# Reading a nanobody interface, substitution by substitution

The target is a phosphate ABC transporter ATP-binding protein from Actinomycetota, or possibly one domain of it: MAHPSDRAGPRHADGPVFTFTGVGVRRAQRWTLRAVTAEVPGTGVTAVVGPSGAGKTTLLRLCNRLDVPDAGVVSFRGHDVAALDPLRLRRQVGMVFQRPTVFGGTVRDNLLVARPGAAEEDLVGALRGVAVGPELLDQPAGQLSGGEAQRVCLARTLITEPEVLLLDEPTSALDAGARMAFERLVAELVRRGLPALWVTHDLDQLHRVADHVLVVAAGQLLHAGPAAALSDQPDVLALLRSGTGDHEVRTDGATAREQGRKQP

The starting binder is a nanobody: QVQLVESGGGLVQPGGSLRLSCAASGFTIDESFMTWVRQAPGKGPEWIAVITPDGLTYRTDSTKGRFTISRDNAKNTLYLQMTSLKPEDTALYYCAKRNLNRNGYAYRGPGTQVTVSS

Modelled complex:
């Protein structure tokens, strides 16, 4: 990722960084996503939240072509992602996974996989950008703590100078201190002009990090807007707070129903 | 034309039960998020329950599990089963269809009055 201070004024910040138009994804015998139409703003953090199995990770993976839609179009800055060069798209749309995947070798080796021609100052800068000292460059990557590994993975993603971050539950395996540190790093990157799309199941995290929110439920977009406006949507809040809903009551000749409301 | 018509309200003693119905026309209820909302005199609307297109239900904690949303897709009808009714449950109850890809409710019915009084 380019250092924010290296950028001229915004060139594509006026429009959404991603647009979904009638997007559907089918897996096995069911729609994981159905007719999703949404925009991801070109600034700030957009959180993606919803019940387990709602299609959140699928929505994220469409943005860099890890998944492909069966219906509709996903656009990156106005261009259909299906028509873009996948290698270039992969560098422009940086992704941070839930579990850090470090490669064999040193931290230096990991950064050089992403940017083989990086000068020493670029490697040092990438680590400083994620609050990691340059003394870690020669440390075996397998010896890092979970929080350090996640920050090194973020640095590896950032050294290619992406235009947007995709964050797939990036802190779920971290302790509270490491999570807060990661949240602060991303907040600083976003303040300097790097938009982020952030999948989380954690409503407290949503309230700490998000400017905009997409709520996905049953494969459909239930709500989109400023994160602060969620308080106006009590049914959406109830859905998000419950985590898992109860199955509907059947009327098939008996008064039998599925069990009552299940606890999360 | 989308229409929602509620029925099944009335006067009931505390501790009693009612089943409200919401007959839908102009759309298929299993393709939408369908909700029940109530509005007591002098108060703002209070969300009660929602059923998702795939049949999962969620409900407000304020009714403490006494109200259950369900549907009959063949009849295109939404239900609210209310039990252990209390005077504070007195309200106008209506169903609503949630907007998709936009916020809020697209359509609501005129409602059915539930009065819980001894």
């Amino acid at each position: 990722m380019a250092h924010p201070s290296d950028r001229a004024g915004p060139r594509h910040a006026d429009g959404p960084v991603f647009t979904f138009t009638g997007v559907g994804v089918r897996r096995a015998q069911r729609w994981t996503l159905r007719a999703v139409t949404a925009e991801v703003p070109g600034t700030g953090v957009t959180a993606v939240v919803g019940p387990s199995g709602a299609g959140k990770t699928t929505l994220l993976r469409l943005c860099n072509r890890l998944d492909v839609p069966d219906a509709g179009v996903v656009s990156f800055r106005g261009h259909d992602v299906a028509a873009l060069d996948p290698l270039r798209l992969r560098r422009q749309v940086g992704m941070v996974f839930q579990r850090p995947t470090v490669f064999g070798g040193t931290v230096r080796d990991n950064l050089l996989v992403a940017r083989p021609g990086a000068a020493e100052e670029d490697l040092v800068g990438a680590l400083r950008g994620v609050a990691v000292g340059p003394e870690l460059l020669d440390q075996p990557a397998g010896q890092l703590s979970g929080g350090e590994a996640q920050r090194v993975c973020l640095a590896r993603t950032l050294i290619t100078e992406p235009e947007v971050l995709l964050l797939d539950e990036p802190t779920s395996a971290l302790d509270a201190g490491a999570r807060m540190a990661f949240e602060r790093l991303v907040a600083e990157l976003v303040r300097r002009g790097l938009p982020a799309l952030w999948v989380t199941h954690d409503l407290d995290q949503l309230h700490r990090v998000a400017d905009h929110v997409l709520v996905v439920a049953a494969g459909q977009l239930l709500h989109a807007g400023p994160a602060a406006a969620l308080s106006d949507q009590p049914d959406v809040l109830a859905l998000l707070r419950s985590g898992t809903g109860d199955h509907e009551v059947r009327t098939d000749g008996a008064t039998a129903r599925e069990q009552g409301r299940k606890q999360p | 034309q989308v229409q929602l018509v509620e029925s099944g309200g009335g006067l009931v003693q505390p501790g009693g039960s009612l089943r409200l119905s919401c007959a839908a026309s102009g759309f298929t209820i299993d393709e939408s998020f369908m909700t029940w909302v109530r509005q007591a005199p002098g108060k703002g609307p209070e969300w009660i329950a929602v059923i998702t297109p795939d049949g999962l239900t969620y409900r407000t904690d304020s009714t403490k599990g006494r109200f259950t949303i369900s549907r009959d897709n063949a009849k295109n009808t939404l239900y609210l089963q209310m039990t252990s009714l209390k005077p504070e449950d007195t309200a106008l109850y209506y169903c609503a269809k949630r907007n998709l890809n936009r916020n809020g409710y697209a359509y609501r019915g005129p409602g059915t009055q539930v009065t819980v009084s001894s």

The site spans target strands carrying Ala35, Thr37 and Gln220 to Ala224, and a helix bearing Asp235 and Leu239. Numbering is sequential along each chain and follows no antibody scheme. Every structure and binding outcome here is computed rather than measured. Each trial is compared with the best design so far, called the parent sequence.

## 1. Position 98

What does asparagine in place of Arg98 do in the binder's CDR3 loop?

Prediction: A large loss. Arginine forms a salt bridge with target Asp235, hydrogen-bonds to target Gln233 and lies against target Leu222. With asparagine, no reliable binding pose emerges, probably because it lacks both reach and charge.

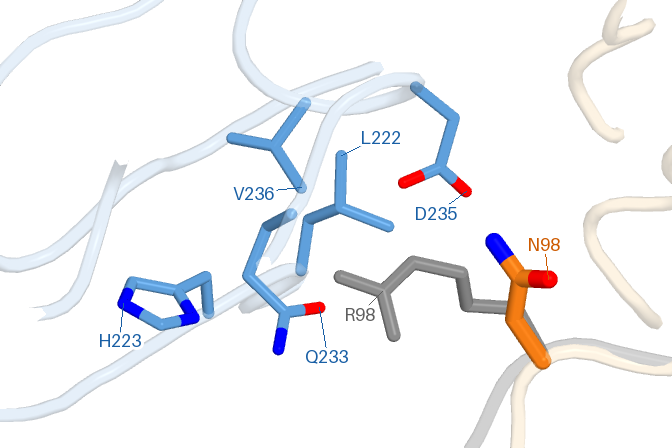
Asparagine (orange) in place of Arg98 (gray), overlaid on the parent pose, with target Leu222, Gln233 and Asp235 in blue. Throughout, dashed lines are the polar contacts of just the one model drawn; a bond that most other predictions lack is treated as absent in the text.

## 2. Position 30

How does serine in place of Asp30 fare in CDR1?

Prediction: A gain, and serine is carried forward. Neither residue contacts the target consistently. Binder Pro53 now meets target Ala218, but the contacts offer no direct explanation.

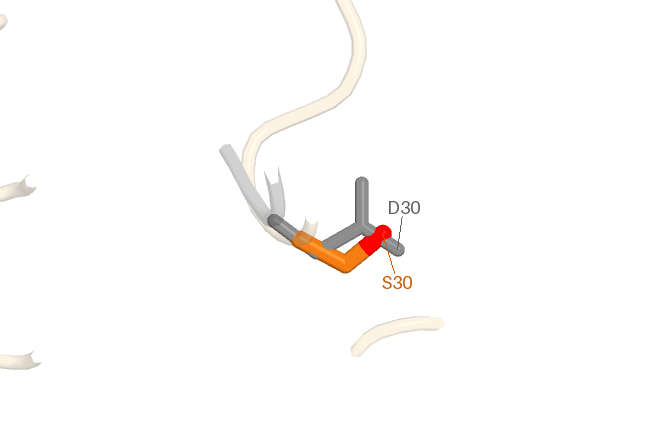
Serine in place of Asp30, with no target residue close enough to draw.

## 3. Positions 31 and 98

What follows from aspartate in place of Glu31 in CDR1, with tyrosine in place of Arg98?

Prediction: The pair is severely damaging and leaves no dependable pose. Glu31 only grazes target Gln220, so losing arginine's bonds to target Asp235 and Gln233 is the likelier cause, although neither substitution is tested alone.

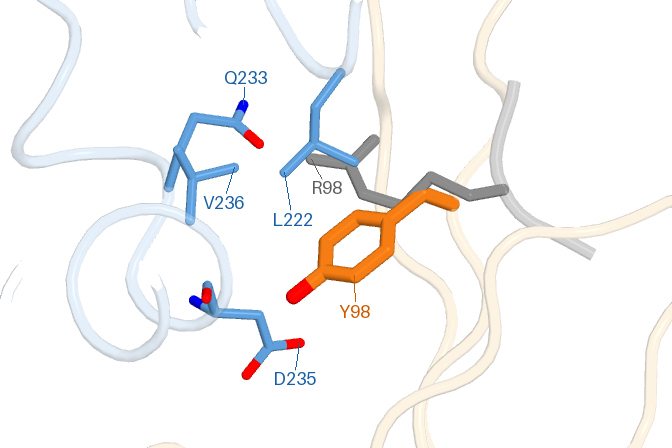
Tyrosine in place of Arg98, with target Leu222, Gln233 and Asp235.

## 4. Positions 54, 55 and 57

What if CDR2 takes tryptophan in place of Asp54, asparagine in place of Gly55 and glutamine in place of Thr57?

Prediction: The loss is large. Tryptophan rests against target Arg30, Ala218 and Gly219, but the binder shifts, and the hydrogen bonds from positions 55 and 57 to target Glu248 and Asp246 disappear. No single substitution can be blamed.

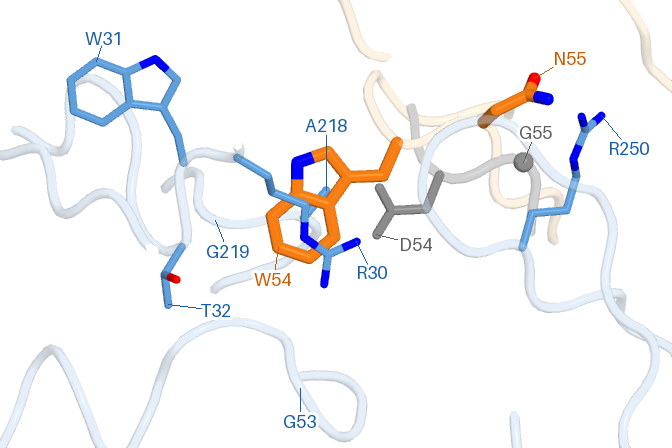
Tryptophan in place of Asp54 and asparagine in place of Gly55, with target Arg30, Ala218, Gly219 and Arg250.

## 5. Position 33

What comes of threonine in place of Phe33 in CDR1?

Prediction: It is highly damaging. The phenyl ring covers target Ala217, Gln220 and Leu222, whereas the variant cannot be placed reliably. Small, polar threonine probably leaves that patch unfilled.

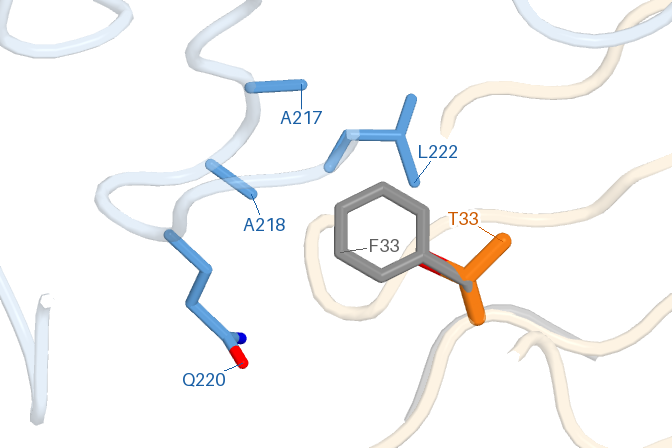
Threonine in place of Phe33, overlaid on the parent pose, with target Ala217, Gln220 and Leu222.

## 6. Positions 103 and 106

How does CDR3 respond to glycine in place of Asn103 and serine in place of Ala106?

Prediction: The pair is advantageous and joins the parent sequence. Glycine gives up hydrogen bonds to target His223 and Ala224, while the backbone of binder Asn101 gains bonds to target Leu222 and His223. Position 106 has no stable contact either way. A more flexible loop may help, but the two effects cannot be separated.

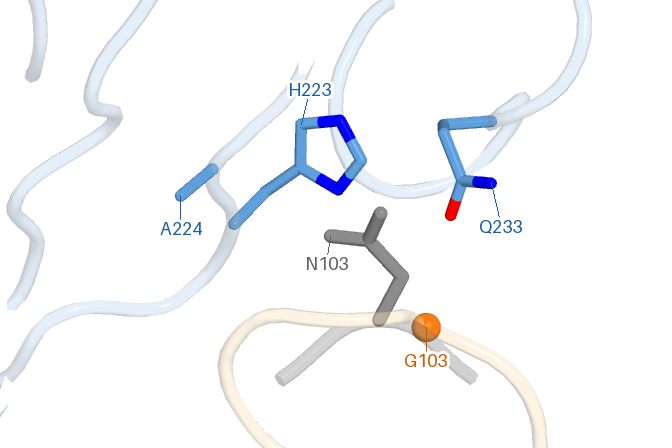
Glycine in place of Asn103, with target His223, Ala224 and Gln233.

## 7. Position 58

What happens with alanine in place of Tyr58 in CDR2?

Prediction: A gain, so alanine stays. It keeps tyrosine's contacts with target Ala238 and Leu239 and sheds those with target Ser242, Thr244 and Gly245. The binder moves, losing backbone bonds to target Asp246 and Glu248 but bringing its Val50 and Thr52 onto target Leu239, and its Leu56 onto target Pro51. The smaller side chain may let CDR2 settle against the helix.

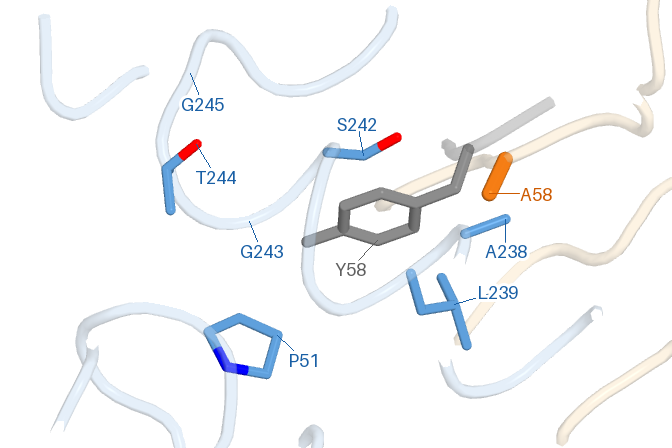
Alanine in place of Tyr58, with target Pro51, Ala238, Leu239 and Ser242.

## 8. Positions 56 and 99

What about asparagine in place of Leu56 in CDR2, plus aspartate in place of Asn99 in CDR3?

Prediction: Together they are damaging. Leucine's nonpolar contacts with target Pro51 and Leu239 vanish, as does position 99's light touch on target Leu222, and the pose changes. Lost hydrophobic packing is plausible, though either substitution could be responsible.

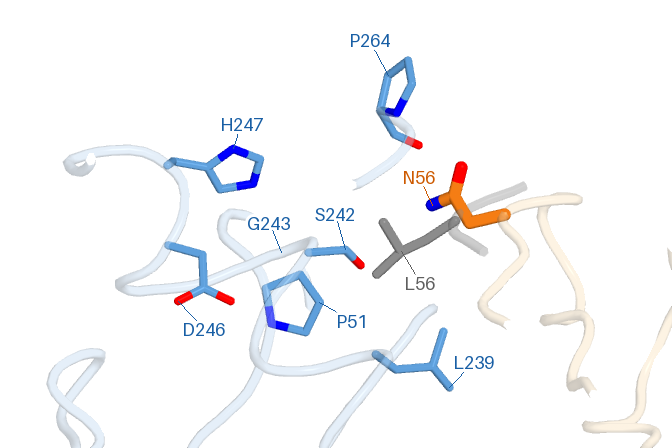
Asparagine in place of Leu56, with target Pro51 and Leu239.

## 9. Position 100

How does tyrosine in place of Leu100 perform in CDR3?

Prediction: It brings a loss. Tyrosine keeps the contact with target Leu222 and adds target Leu221, but binder Arg98 and Asn101 lose hydrogen bonds to the target backbone. The bulky ring may displace the loop.

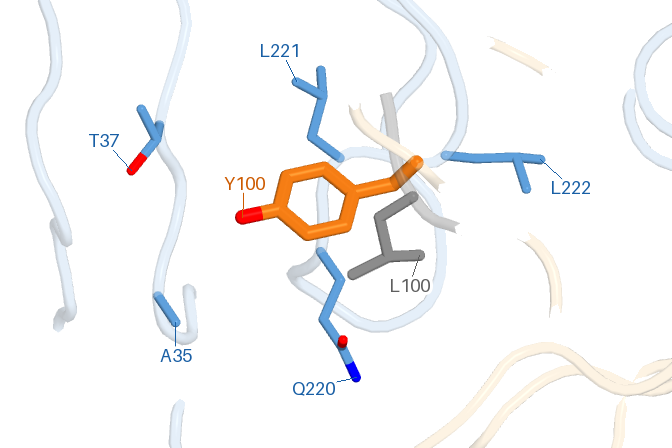
Tyrosine in place of Leu100, with target Gln220, Leu221 and Leu222.

## 10. Position 33

What is the effect of leucine in place of Phe33?

Prediction: A large loss. Leucine reaches target Leu222 but misses target Ala217 and Gln220, and the binder shifts. Taken with threonine, this suggests that the patch needs a broad ring as well as hydrophobicity.

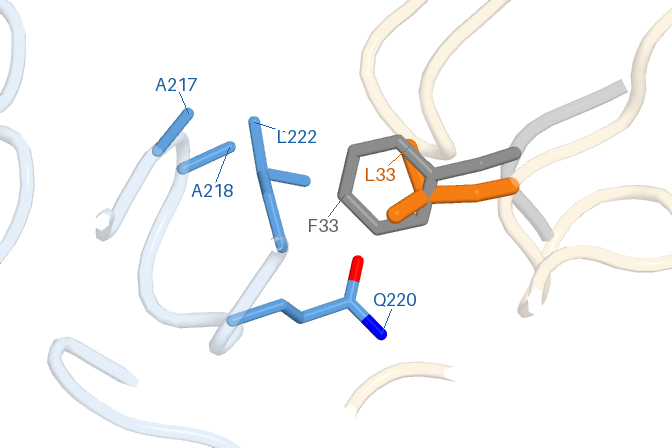
Leucine in place of Phe33, with target Ala217, Gln220 and Leu222.

## 11. Position 53

What does leucine in place of Pro53 do in CDR2?

Prediction: It is damaging. Leucine retains contact with target Ala218 and adds target Gln220, yet the binder loses a salt bridge to target Arg34 and a hydrogen bond to target Leu222. Proline's rigidity may matter more than extra contact.

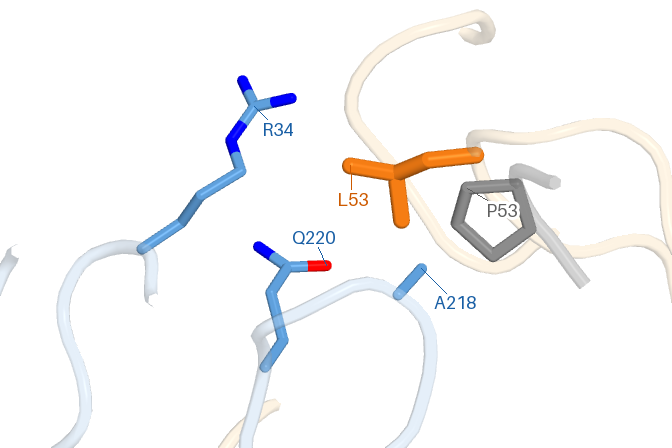
Leucine in place of Pro53, with target Arg34, Ala218 and Gln220.

## 12. Position 53

And asparagine in place of Pro53?

Prediction: Another loss. A hydrogen bond to target Gln220 replaces packing against target Ala218, while binder Phe33 slips off that glutamine. Both replacements are consistent with proline holding the loop in a useful shape.

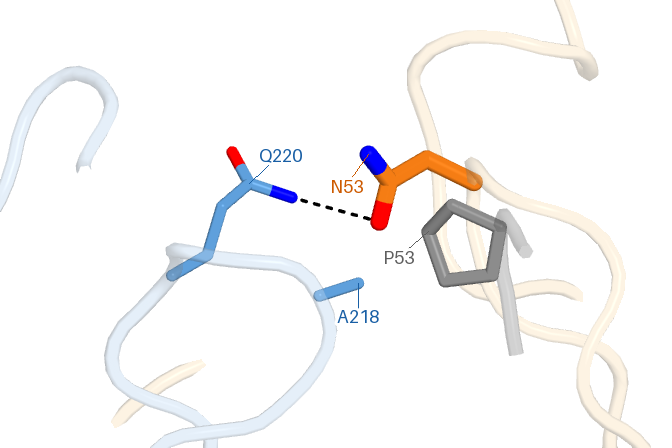
Asparagine in place of Pro53, with target Ala218 and Gln220.

## 13. Position 55

How does CDR2 take histidine in place of Gly55?

Prediction: It is tolerated, with no clear change, and the parent sequence stands. Glycine only brushes target Arg250, and histidine finds no lasting partner in the shifted pose, so little seems at stake.

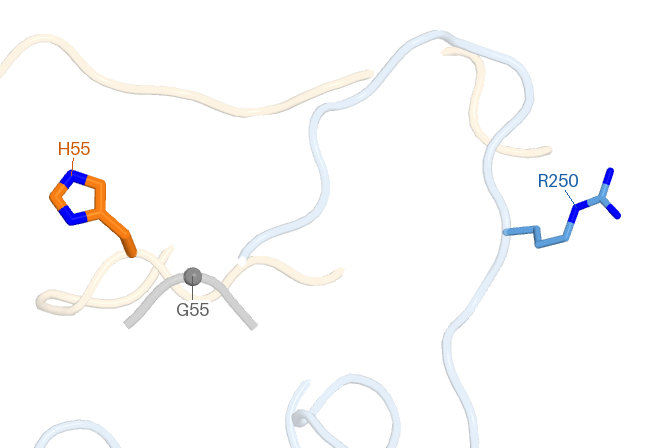
Histidine in place of Gly55, with target Arg250.

## 14. Positions 34, 100 and 103

What results from leucine in place of Met34 in CDR1, with threonine in place of Leu100 and asparagine in place of Gly103 in CDR3?

Prediction: The combination is advantageous and is carried forward. Position 34 still has no stable contact, position 100 moves from target Leu222 to target Gln220, and Asn103 restores hydrogen bonds to target His223 and Ala224. Binder Asn101 trades bonds with the target backbone at Leu222 and Ala224 for others at Ala35 and Thr37. The credit belongs to the set.

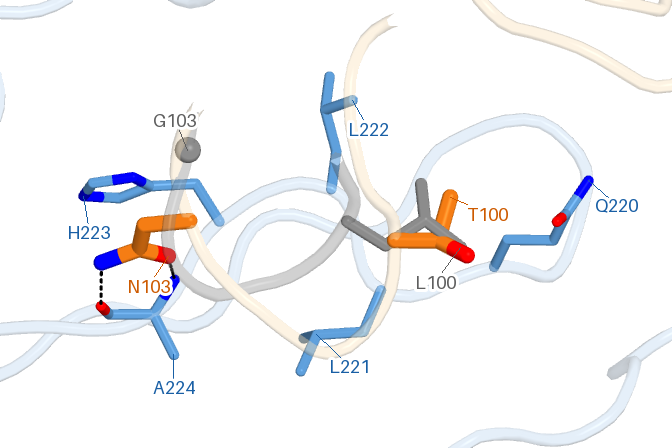
Threonine in place of Leu100 and asparagine in place of Gly103, with target Gln220 to Ala224.

## 15. Position 102

What happens with serine in place of Arg102 in CDR3?

Prediction: Essentially no change, and arginine is retained. It only skims target Leu222, which may be why serine is tolerated without any regular contact.

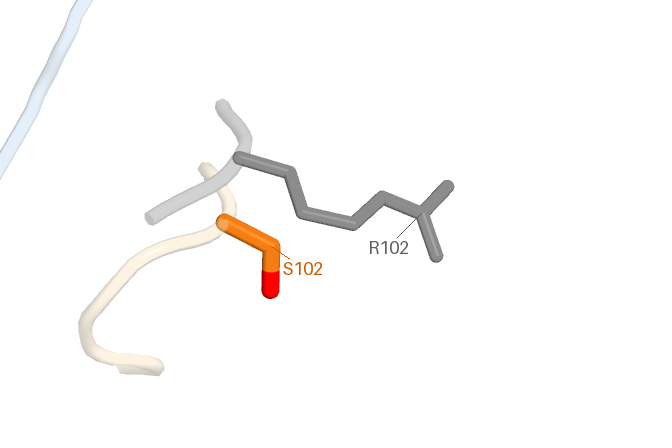
Serine in place of Arg102, with no target residue close enough to draw.

## 16. Position 31

How does glutamine in place of Glu31 fare?

Prediction: It is tolerated but offers no gain, so glutamate stays. The salt bridge to target Arg34 gives way to a glancing contact, suggesting that this charge pair contributes little.

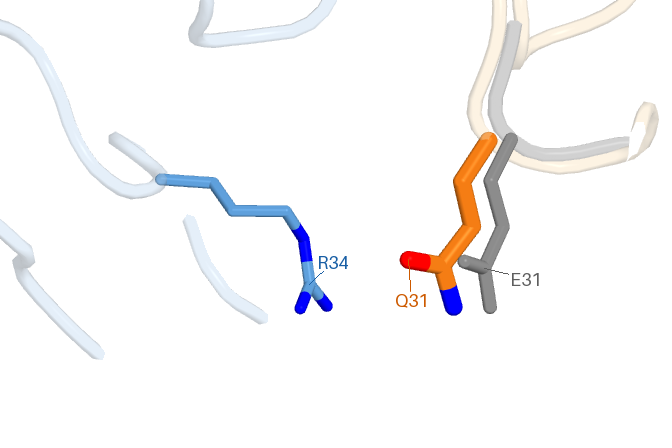
Glutamine in place of Glu31, with target Arg34.

## 17. Positions 101 and 103

What if CDR3 has isoleucine in place of Asn101 and serine in place of Asn103?

Prediction: A loss. Isoleucine forfeits hydrogen bonds to the target backbone at Ala35, Thr37 and Leu221, while serine scarcely reaches target His223 and Ala224. Losing this polar network probably explains the result, though each substitution's share is unknown.

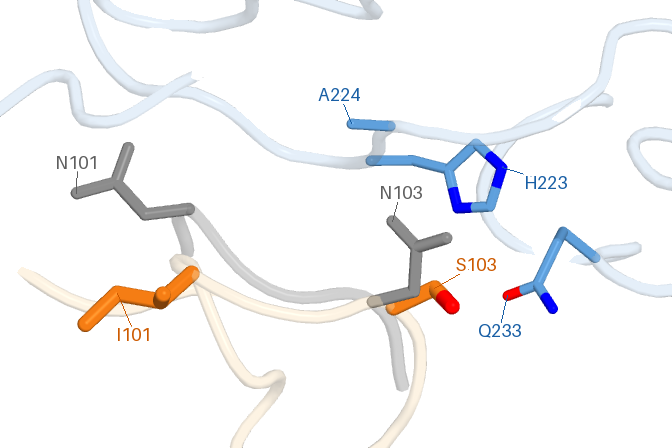
Serine in place of Asn103 and isoleucine in place of Asn101, with the parent overlaid on the new pose beside target His223, Ala224 and Gln233.

## What the target wants

The best design comes from trial 14 and shows a large predicted gain over the start: QVQLVESGGGLVQPGGSLRLSCAASGFTISESFLTWVRQAPGKGPEWIAVITPDGLTARTDSTKGRFTISRDNAKNTLYLQMTSLKPEDTALYYCAKRNTNRNGYSYRGPGTQVTVSS

It differs from the starting binder at Ser30, Leu34, Ala58, Thr100 and Ser106, and its interface is modelled with confidence.

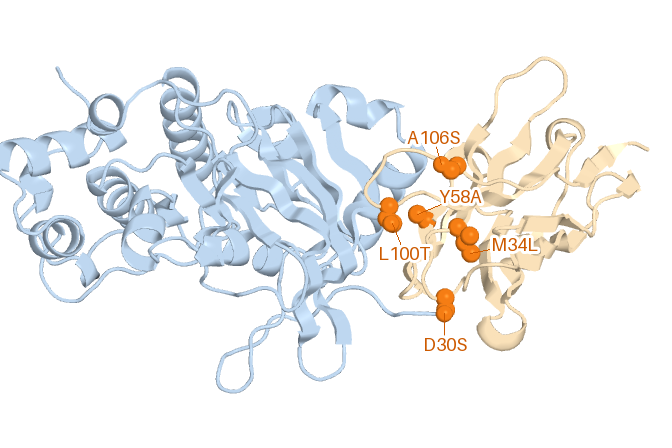
The final complex, with the target pale blue, the binder pale orange and side chains that differ from the start as orange spheres.

The predictions favor two binder anchors flanking target Leu222: the broad ring of Phe33, and the long, positive Arg98, which pairs with target Asp235. In CDR2 they favor rigid Pro53, small Ala58 against the target helix and, less certainly, hydrophobic Leu56. In CDR3 they favor Asn101 and Asn103 hydrogen-bonding to the target strands, although glycine can serve at 103 in another sequence context.

Binder positions 31, 55 and 102 appear more forgiving. The predictions argue against shrinking either anchor, replacing Pro53, or putting bulky tyrosine at binder position 58 or 100, even where doing so adds a contact.